Q: The target is Sigma 54 modulation protein / S30EA ribosomal protein.

Target sequence: MELQVNAAEGMQTSTALEDHIRAKLAGVERRFGERVTRVETYLKDVNAGKGGVDTTCTLEAHPSGLNPVVVESQATDAYSATHDAARKLEKALEHRFARAEGPHR

Starting binder: SMENASPFRIAFEAYNLLKRLRARGMERTARRLERARRRIMERIMNEDLDDRAYERLRQQALRVLRRIERALQ

This is the structural model for those sequences.
Amino acid sequence: MELQVNAAEGMQTSTALEDHIRAKLAGVERRFGERVTRVETYLKDVNAGKGGVDTTCTLEAHPSGLNPVVVESQATDAYSATHDAARKLEKALEHRFARAEGPHR
Amino acid sequence: SMENASPFRIAFEAYNLLKRLRARGMERTARRLERARRRIMERIMNEDLDDRAYERLRQQALRVLRRIERALQ
């Protein structure tokens, strides 16, 4: 499973933030990595330039043969936003693959 | 190139270009185009689209991006 990180213009990222994103997506890769070819992470600052900056993290997962699954979370910082988005993505992929496979007998 | 990008990837590029419009002081134009971008996002997030509807959404996202690009010229 490939991971890509995209930050909005003017937003600073770091190696530590990218490592955090990879760590939060390790569960997704372990559970779904054979069926998901890539996850793209998109970060943007809401209300940038002042204290109390909110960060939006969007995750776009690309399951093989299906349209992408997109989830989004907003928090006071990128680490929290990524954590919350990763949890949402696991649930969204559970639903997507359950729907594609149909009910068990 | 955005020609093969997902609808979300296109909307994210539009977000970056809208920041440039605001930096130029074009607030009213940026607000109108931001609403168009948000409608693309709402469909991405809230609709279960088949392949044809997904491709139509991608083309709509490209049209929004081109409107922002023209406003920047």

A: Every structure and binding outcome here is a computer prediction, not a measurement.

Q: In the first trial, does the binder bind the target better with R20->Q and Y54->M?

A: No, it is predicted to bind far worse. Binder R20, in helix 1, forms a salt bridge with target E9, while Y54, in helix 3, rests against target N67 and P68. The mutations remove a charge and an aromatic ring together, and no reliable bound arrangement emerges. Either loss could be responsible. The starting design remains the incumbent.

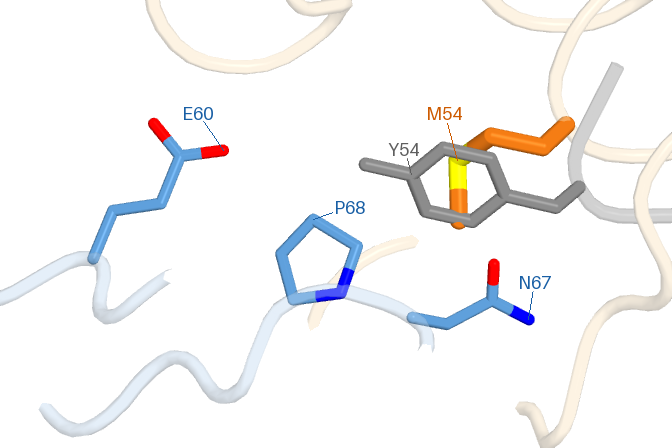
Y54->M near target E60, N67 and P68, with the old side chain in gray, the new one in orange and target residues in blue. Here and below, any dashes link polar atoms that lie close in one sampled model; the discussion ignores those that don't recur across predictions.

Q: Would N16->E with R37->F help or hurt the interaction?

A: Hurt, badly, in the prediction. N16, in helix 1, lies against target E9 and hydrogen-bonds to its backbone, so glutamate there might be repelled. R37, in helix 2, sits near the like charge of target K44. Phenylalanine would remove that repulsion, but the double mutant cannot be placed with confidence.

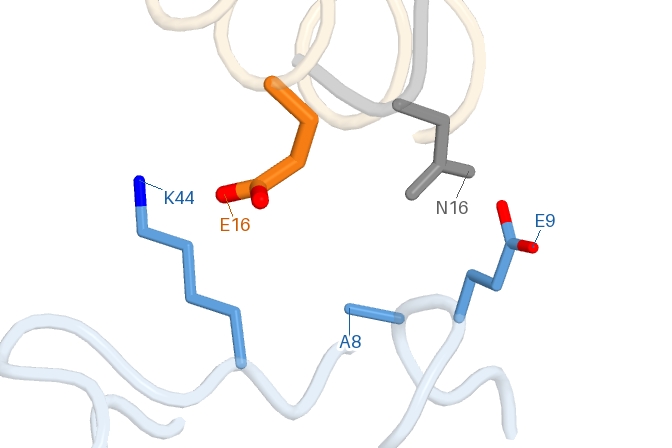
N16->E near target A8, E9 and K44.

Q: Predict the consequence of D51->N for target engagement.

A: Probably weaker engagement. D51, in helix 3, hydrogen-bonds to N67 in a target loop, whereas asparagine only grazes it. The two side chains are nearly the same size, which suggests that the charged carboxylate is the better partner for this amide.

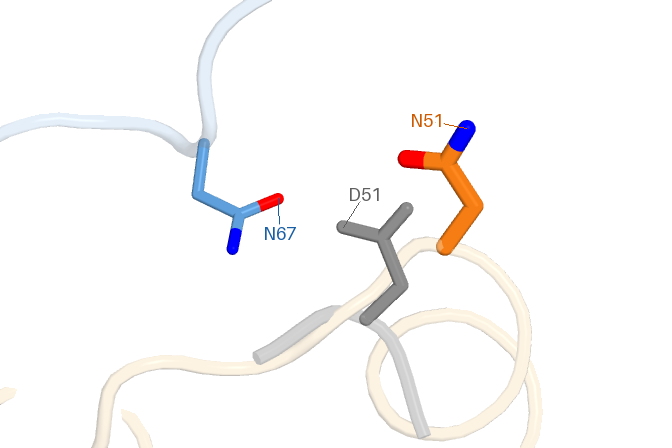
D51->N beside target N67.

Q: Could F12->M give the binder a tighter hold?

A: No, a looser hold is predicted. The F12 ring, in helix 1, covers target N6, A7, A8 and Y42, and methionine keeps only Y42. Binder R9 also loses Y42, and new contacts elsewhere, including a salt bridge from binder R38 to target E72, do not compensate. A broad, rigid ring seems to suit this patch better than a flexible chain.

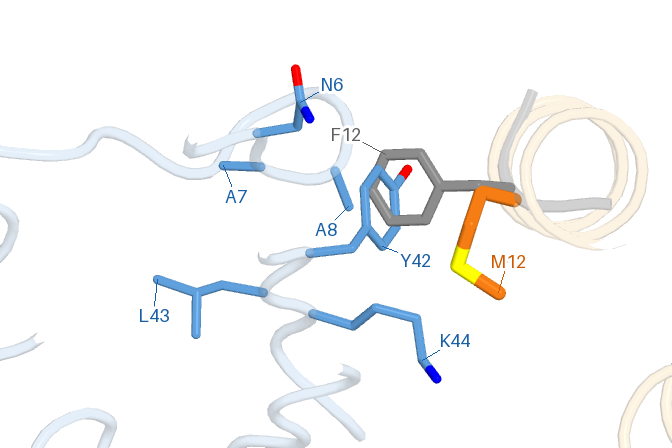
F12->M among target N6, A7, A8 and Y42.

Q: What's the binding verdict on R20->A with Y54->W?

A: Unfavorable: much weaker predicted binding, with no dependable docking. Alanine cannot bridge to target E9, and tryptophan puts a larger ring where tyrosine meets target N67 and P68. The same two positions change as in the first trial, so their effects remain entangled.

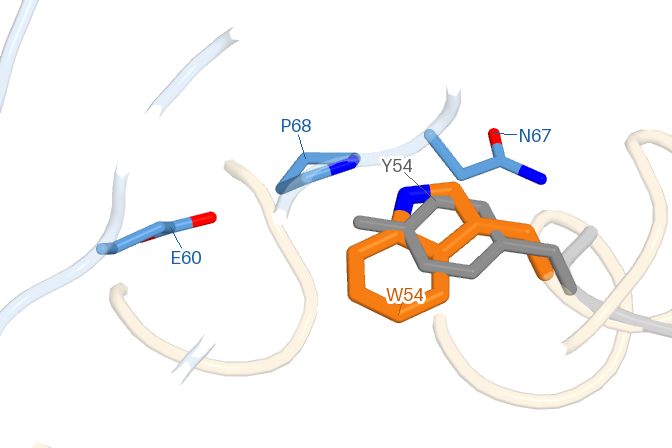
Y54->W near target E60, N67 and P68.

Q: Tell me what R20->L with D48->Y does to affinity.

A: It lowers predicted affinity sharply. Leucine makes no lasting contact in place of the salt bridge to target E9. D48, in the loop after helix 2, trades its salt bridge with target R99 for tyrosine contacts with R96 and R99. The binder shifts, and its F12, Y15 and N16 lose their packing with target N6, A8 and E9 respectively. That loosening along helix 1 suggests R20 helps hold it in place.

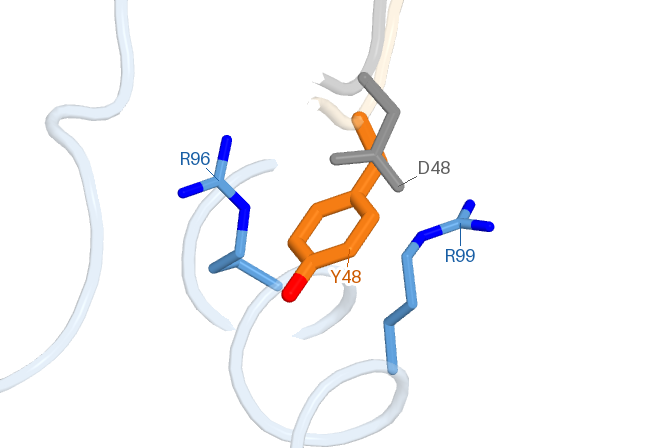
D48->Y beside target R96 and R99.

Q: Does the binder do better with N16->Q and M45->R?

A: No, far worse in the prediction, and its placement becomes uncertain. Glutamine lengthens the amide that bonds to the target's E9 backbone. M45, in helix 2, lies over target strand residues V70, V71 and E72, where arginine would bring a charge close to two valines. Either change could spoil the fit.

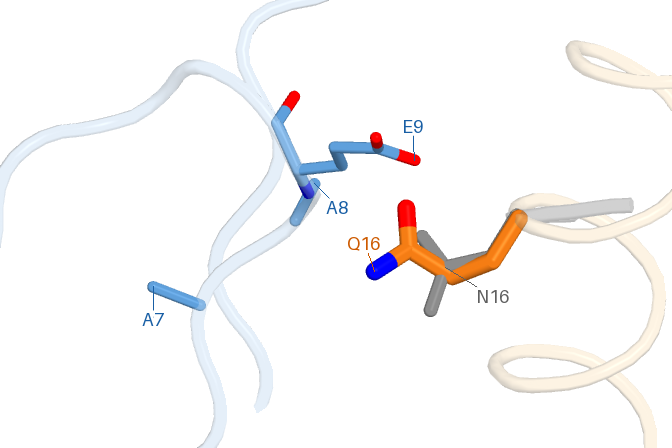
N16->Q near target A7, A8 and E9.

Q: Would R20->Y alone help or hurt?

A: It is predicted to hurt severely, leaving no credible bound arrangement. Tyrosine can donate a hydrogen bond but has no positive charge to pair with target E9. This trial isolates position 20, and suggests that losing arginine could by itself account for the earlier setbacks involving it.

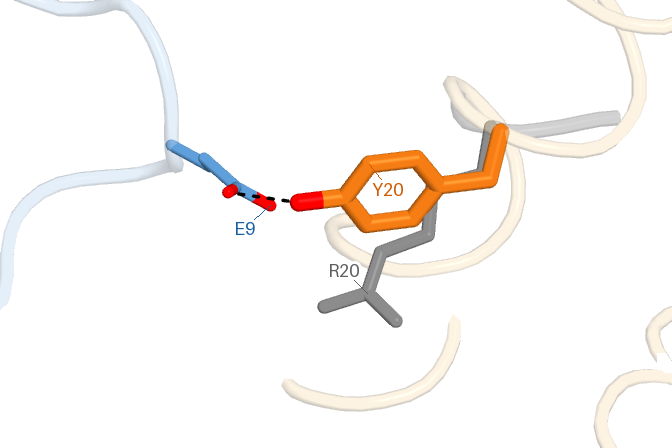
R20->Y beside target E9.

Q: What do you predict for engagement with N16->D and R20->M?

A: Probably much weaker engagement, again without a trustworthy complex. Both original residues contact target E9. Methionine is long like arginine but uncharged, and aspartate is shaped like asparagine but negative, so attraction to E9 plausibly gives way to repulsion.

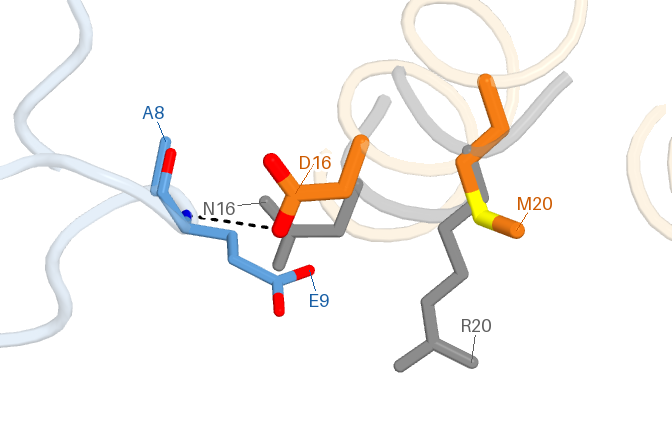
N16->D and R20->M near target A8 and E9.

Q: Could Y15->Q tighten the hold?

A: No, the modelled hold is far looser. Y15, in helix 1, nestles against target A8 and K44 and hydrogen-bonds to the D45 backbone. Glutamine touches and hydrogen-bonds to K44 but loses the other two partners. Tyrosine's combination of a wide ring and a distant hydroxyl appears to be what spans this site.

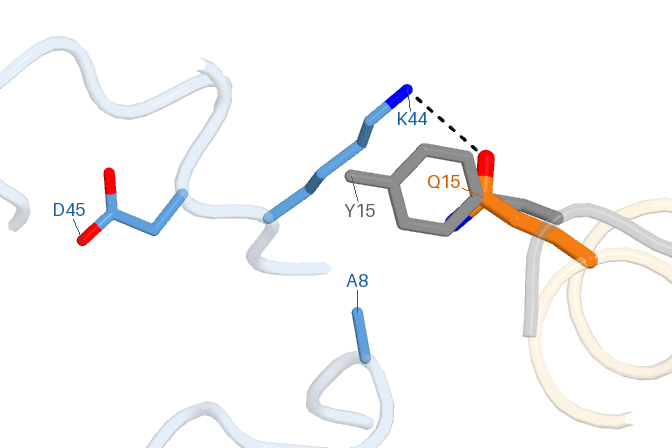
Y15->Q among target A8, K44 and D45.

Q: What's the verdict on K19->R with D50->S?

A: Unfavorable: weaker predicted binding. Arginine keeps the hydrogen bond from position 19, in helix 1, to the target's E9 backbone, while the loop serine gives up D50's faint contact with target N67. Binder I44 loses target V70, though F8 gains target E60 and F12 gains target K44. These mixed changes offer no clear explanation.

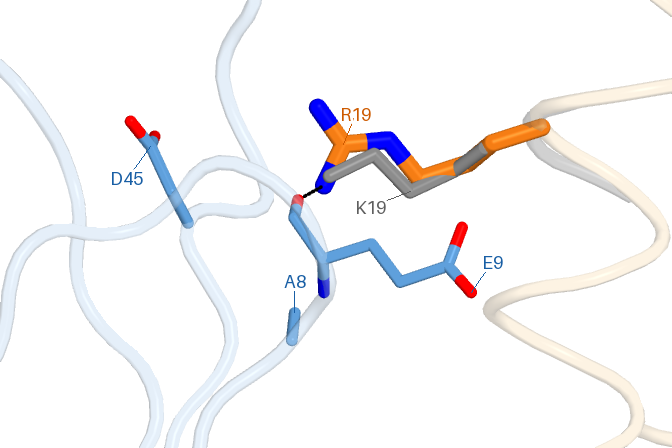
K19->R near target A8, E9 and D45.

Q: What does M45->L do to affinity?

A: It raises predicted affinity, and this design becomes the incumbent. Leucine covers the same target V70, V71 and E72, and binder F12 actually loses target N6, so the contacts alone do not explain the gain. Perhaps a branched, less flexible hydrophobic side chain settles more readily against the valines.

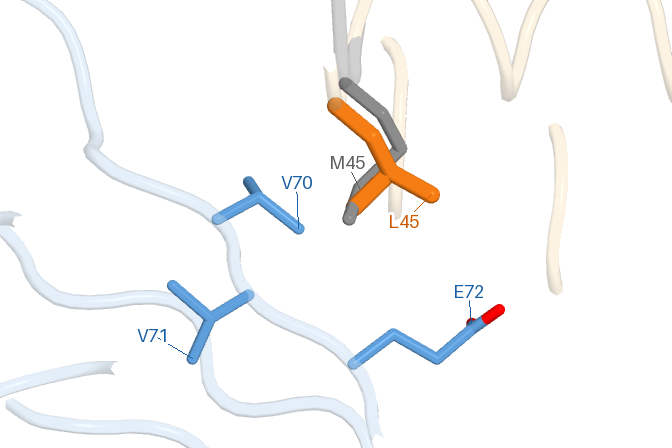
M45->L against target V70, V71 and E72.

Q: Does the new incumbent bind better with S6->T and F8->Y?

A: Yes, better by prediction, and both mutations carry forward. Threonine, in the loop before helix 1, keeps serine's hydrogen bond to target E60 and adds packing there. Tyrosine, in helix 1, keeps target Y42, T58 and V70, loses E60 and adds a hydrogen bond to T58. Binder F12 also picks up target N6 and K44, and K19 gains a salt bridge to target D45. Neither mutation can be credited separately.

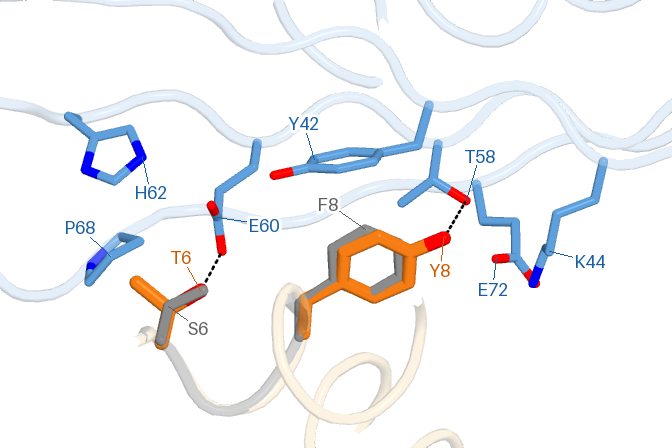
F8->Y and S6->T near target Y42, T58 and E60.

Q: Would Y15->L with M41->Y help or hurt?

A: Hurt, by a large predicted margin. Leucine keeps target K44 but loses A8 and the bond to the D45 backbone, much as glutamine did. Position 41, in helix 2, goes from brushing target E72 to brushing K44 and E72. Binder F12, K19 and L45 also lose target K44, D45 and V71 respectively. Given the glutamine result, position 15 is the likelier cause.

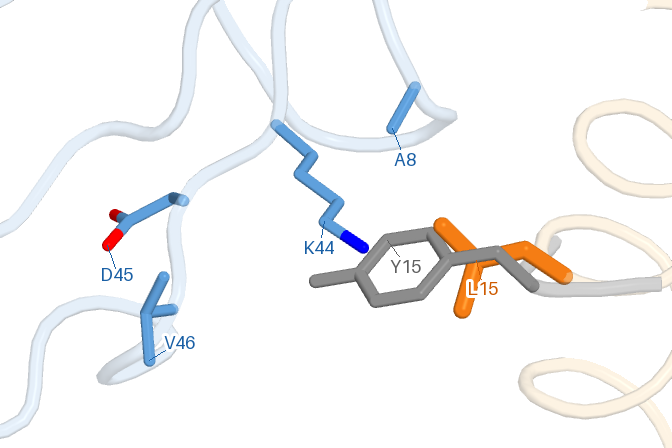
Y15->L among target A8, K44, D45 and V46.

Q: Predict the consequence of M41->Q with D48->Y.

A: Probably no change in engagement, so the incumbent stays. Glutamine replaces a faint contact with target E72 by a hydrogen bond to K44, and tyrosine leans against target R99 in place of the salt bridge. The effects may be small or may cancel. Tolerance of D48->Y here points further toward R20->L as the trouble in their earlier pairing.

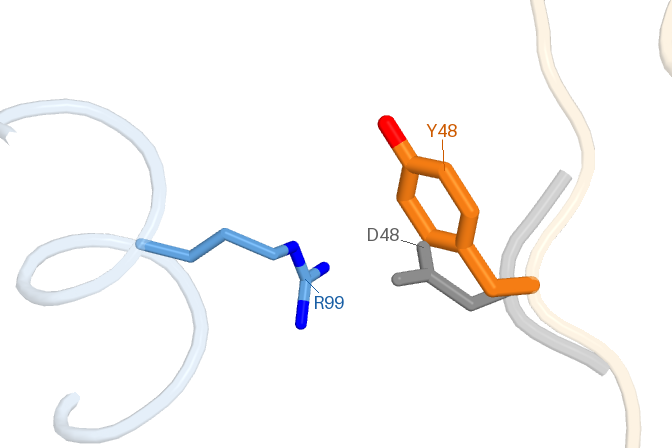
D48->Y beside target R99.

Q: Could I40->V give a tighter hold?

A: No, the predicted hold stays similar, and the mutation is not kept. Neither side chain at this helix 2 position makes lasting contact with the target, so trimming one carbon would be expected to matter little.

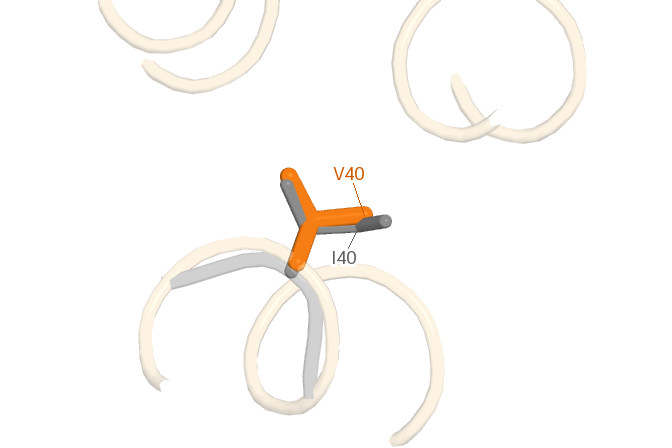
I40->V, with no target residue close enough to be drawn.

Q: What's the binding verdict on L45->M with Y54->F?

A: Unfavorable: far weaker predicted binding. Methionine still meets target V70, V71 and E72, phenylalanine still meets N67 and P68, and the binder's L49 backbone even gains a hydrogen bond to N67. The contacts do not account for the drop. Restoring methionine undoes an earlier gain, and the missing hydroxyl at position 54 may add to the cost.

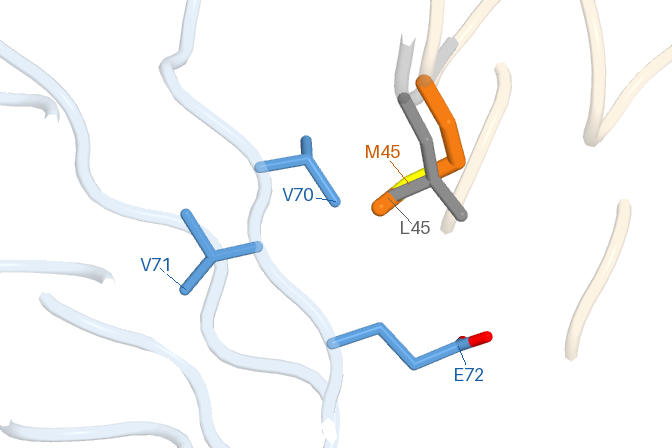
L45->M against target V70, V71 and E72.

Q: Tell me what Y8->A, E13->R and E34->D do to affinity.

A: Together they raise predicted affinity, and all three enter the incumbent. Alanine gives up the ring's packing and its hydrogen bond to target T58, only skimming Y42, E60 and V70. Position 13, in helix 1, previously made no stable contact and now lightly touches target E9. Position 34, in helix 2, makes none either way. Binder R9 gains a salt bridge to target E40. That bridge and a more positive surface near E9 may explain the gain, but no mutation is isolated. Evidently the ring at position 8 is dispensable in this combination.

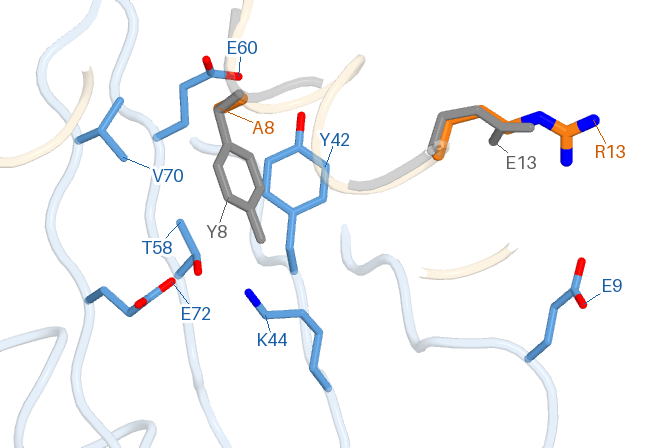
Y8->A and E13->R near target E9, Y42, T58, E60 and V70.

Q: Does the binder bind better with F12->M, K19->H and D51->Q?

A: No, it is predicted to bind worse, and the incumbent stands. Methionine keeps target A7, A8, Y42 and K44 but loses N6. Histidine, shorter than lysine and mostly neutral, loses both the bond to the target's E9 backbone and the salt bridge to D45. Glutamine reduces the hydrogen bond with target N67 to a glancing contact. All three could contribute.

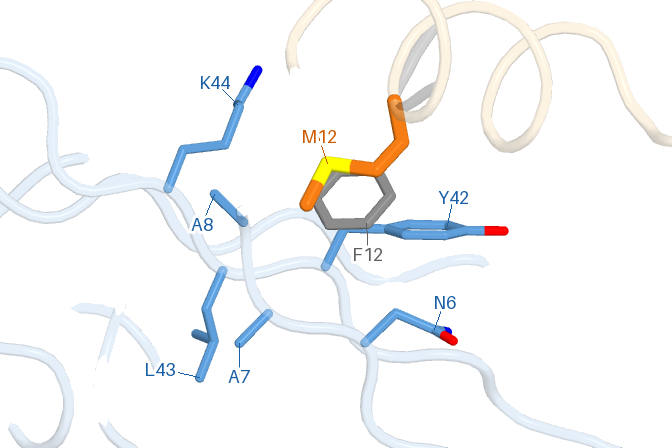
F12->M among target N6, A7, A8, Y42 and K44.

Q: Which design is best overall?

A: The one carrying S6->T, F8->A, E13->R, E34->D and M45->L. It is predicted to bind far better than the start, and its interface is modelled with confidence.

Final binder: SMENATPARIAFRAYNLLKRLRARGMERTARRLDRARRRIMERILNEDLDDRAYERLRQQALRVLRRIERALQ

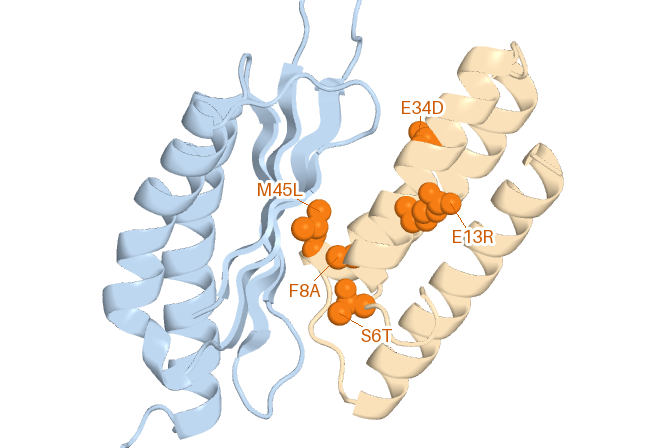
The whole final complex, with the target in pale blue, the binder in pale orange and side chains that differ from the start as orange spheres.

Q: What does this target want from a binder?

A: The predictions favor a helix 1 that combines aromatic packing with positive charge. Binder F12 covers the target's N6 to A8 stretch, Y42 and K44, while Y15 reaches from target A8 and K44 to the D45 backbone. R20 pairs with target E9, supported by N16 and K19 bonding to its backbone. K19 also pairs with target D45, and R9 with target E40.

Elsewhere they favor leucine at 45 over the target's V70 to E72 strand, with I44 alongside, and aspartate at 51 for target N67. T6 bonds to target E60. Y54 against target N67 and P68 looks worth keeping, although neither it nor N16 is ever changed alone. Positions 8, 40 and 48 appear more forgiving.

The predictions argue against removing the charge at 20, replacing the aromatic residues at 12 and 15, or putting an amide at 51, and more tentatively against acidic side chains facing target E9.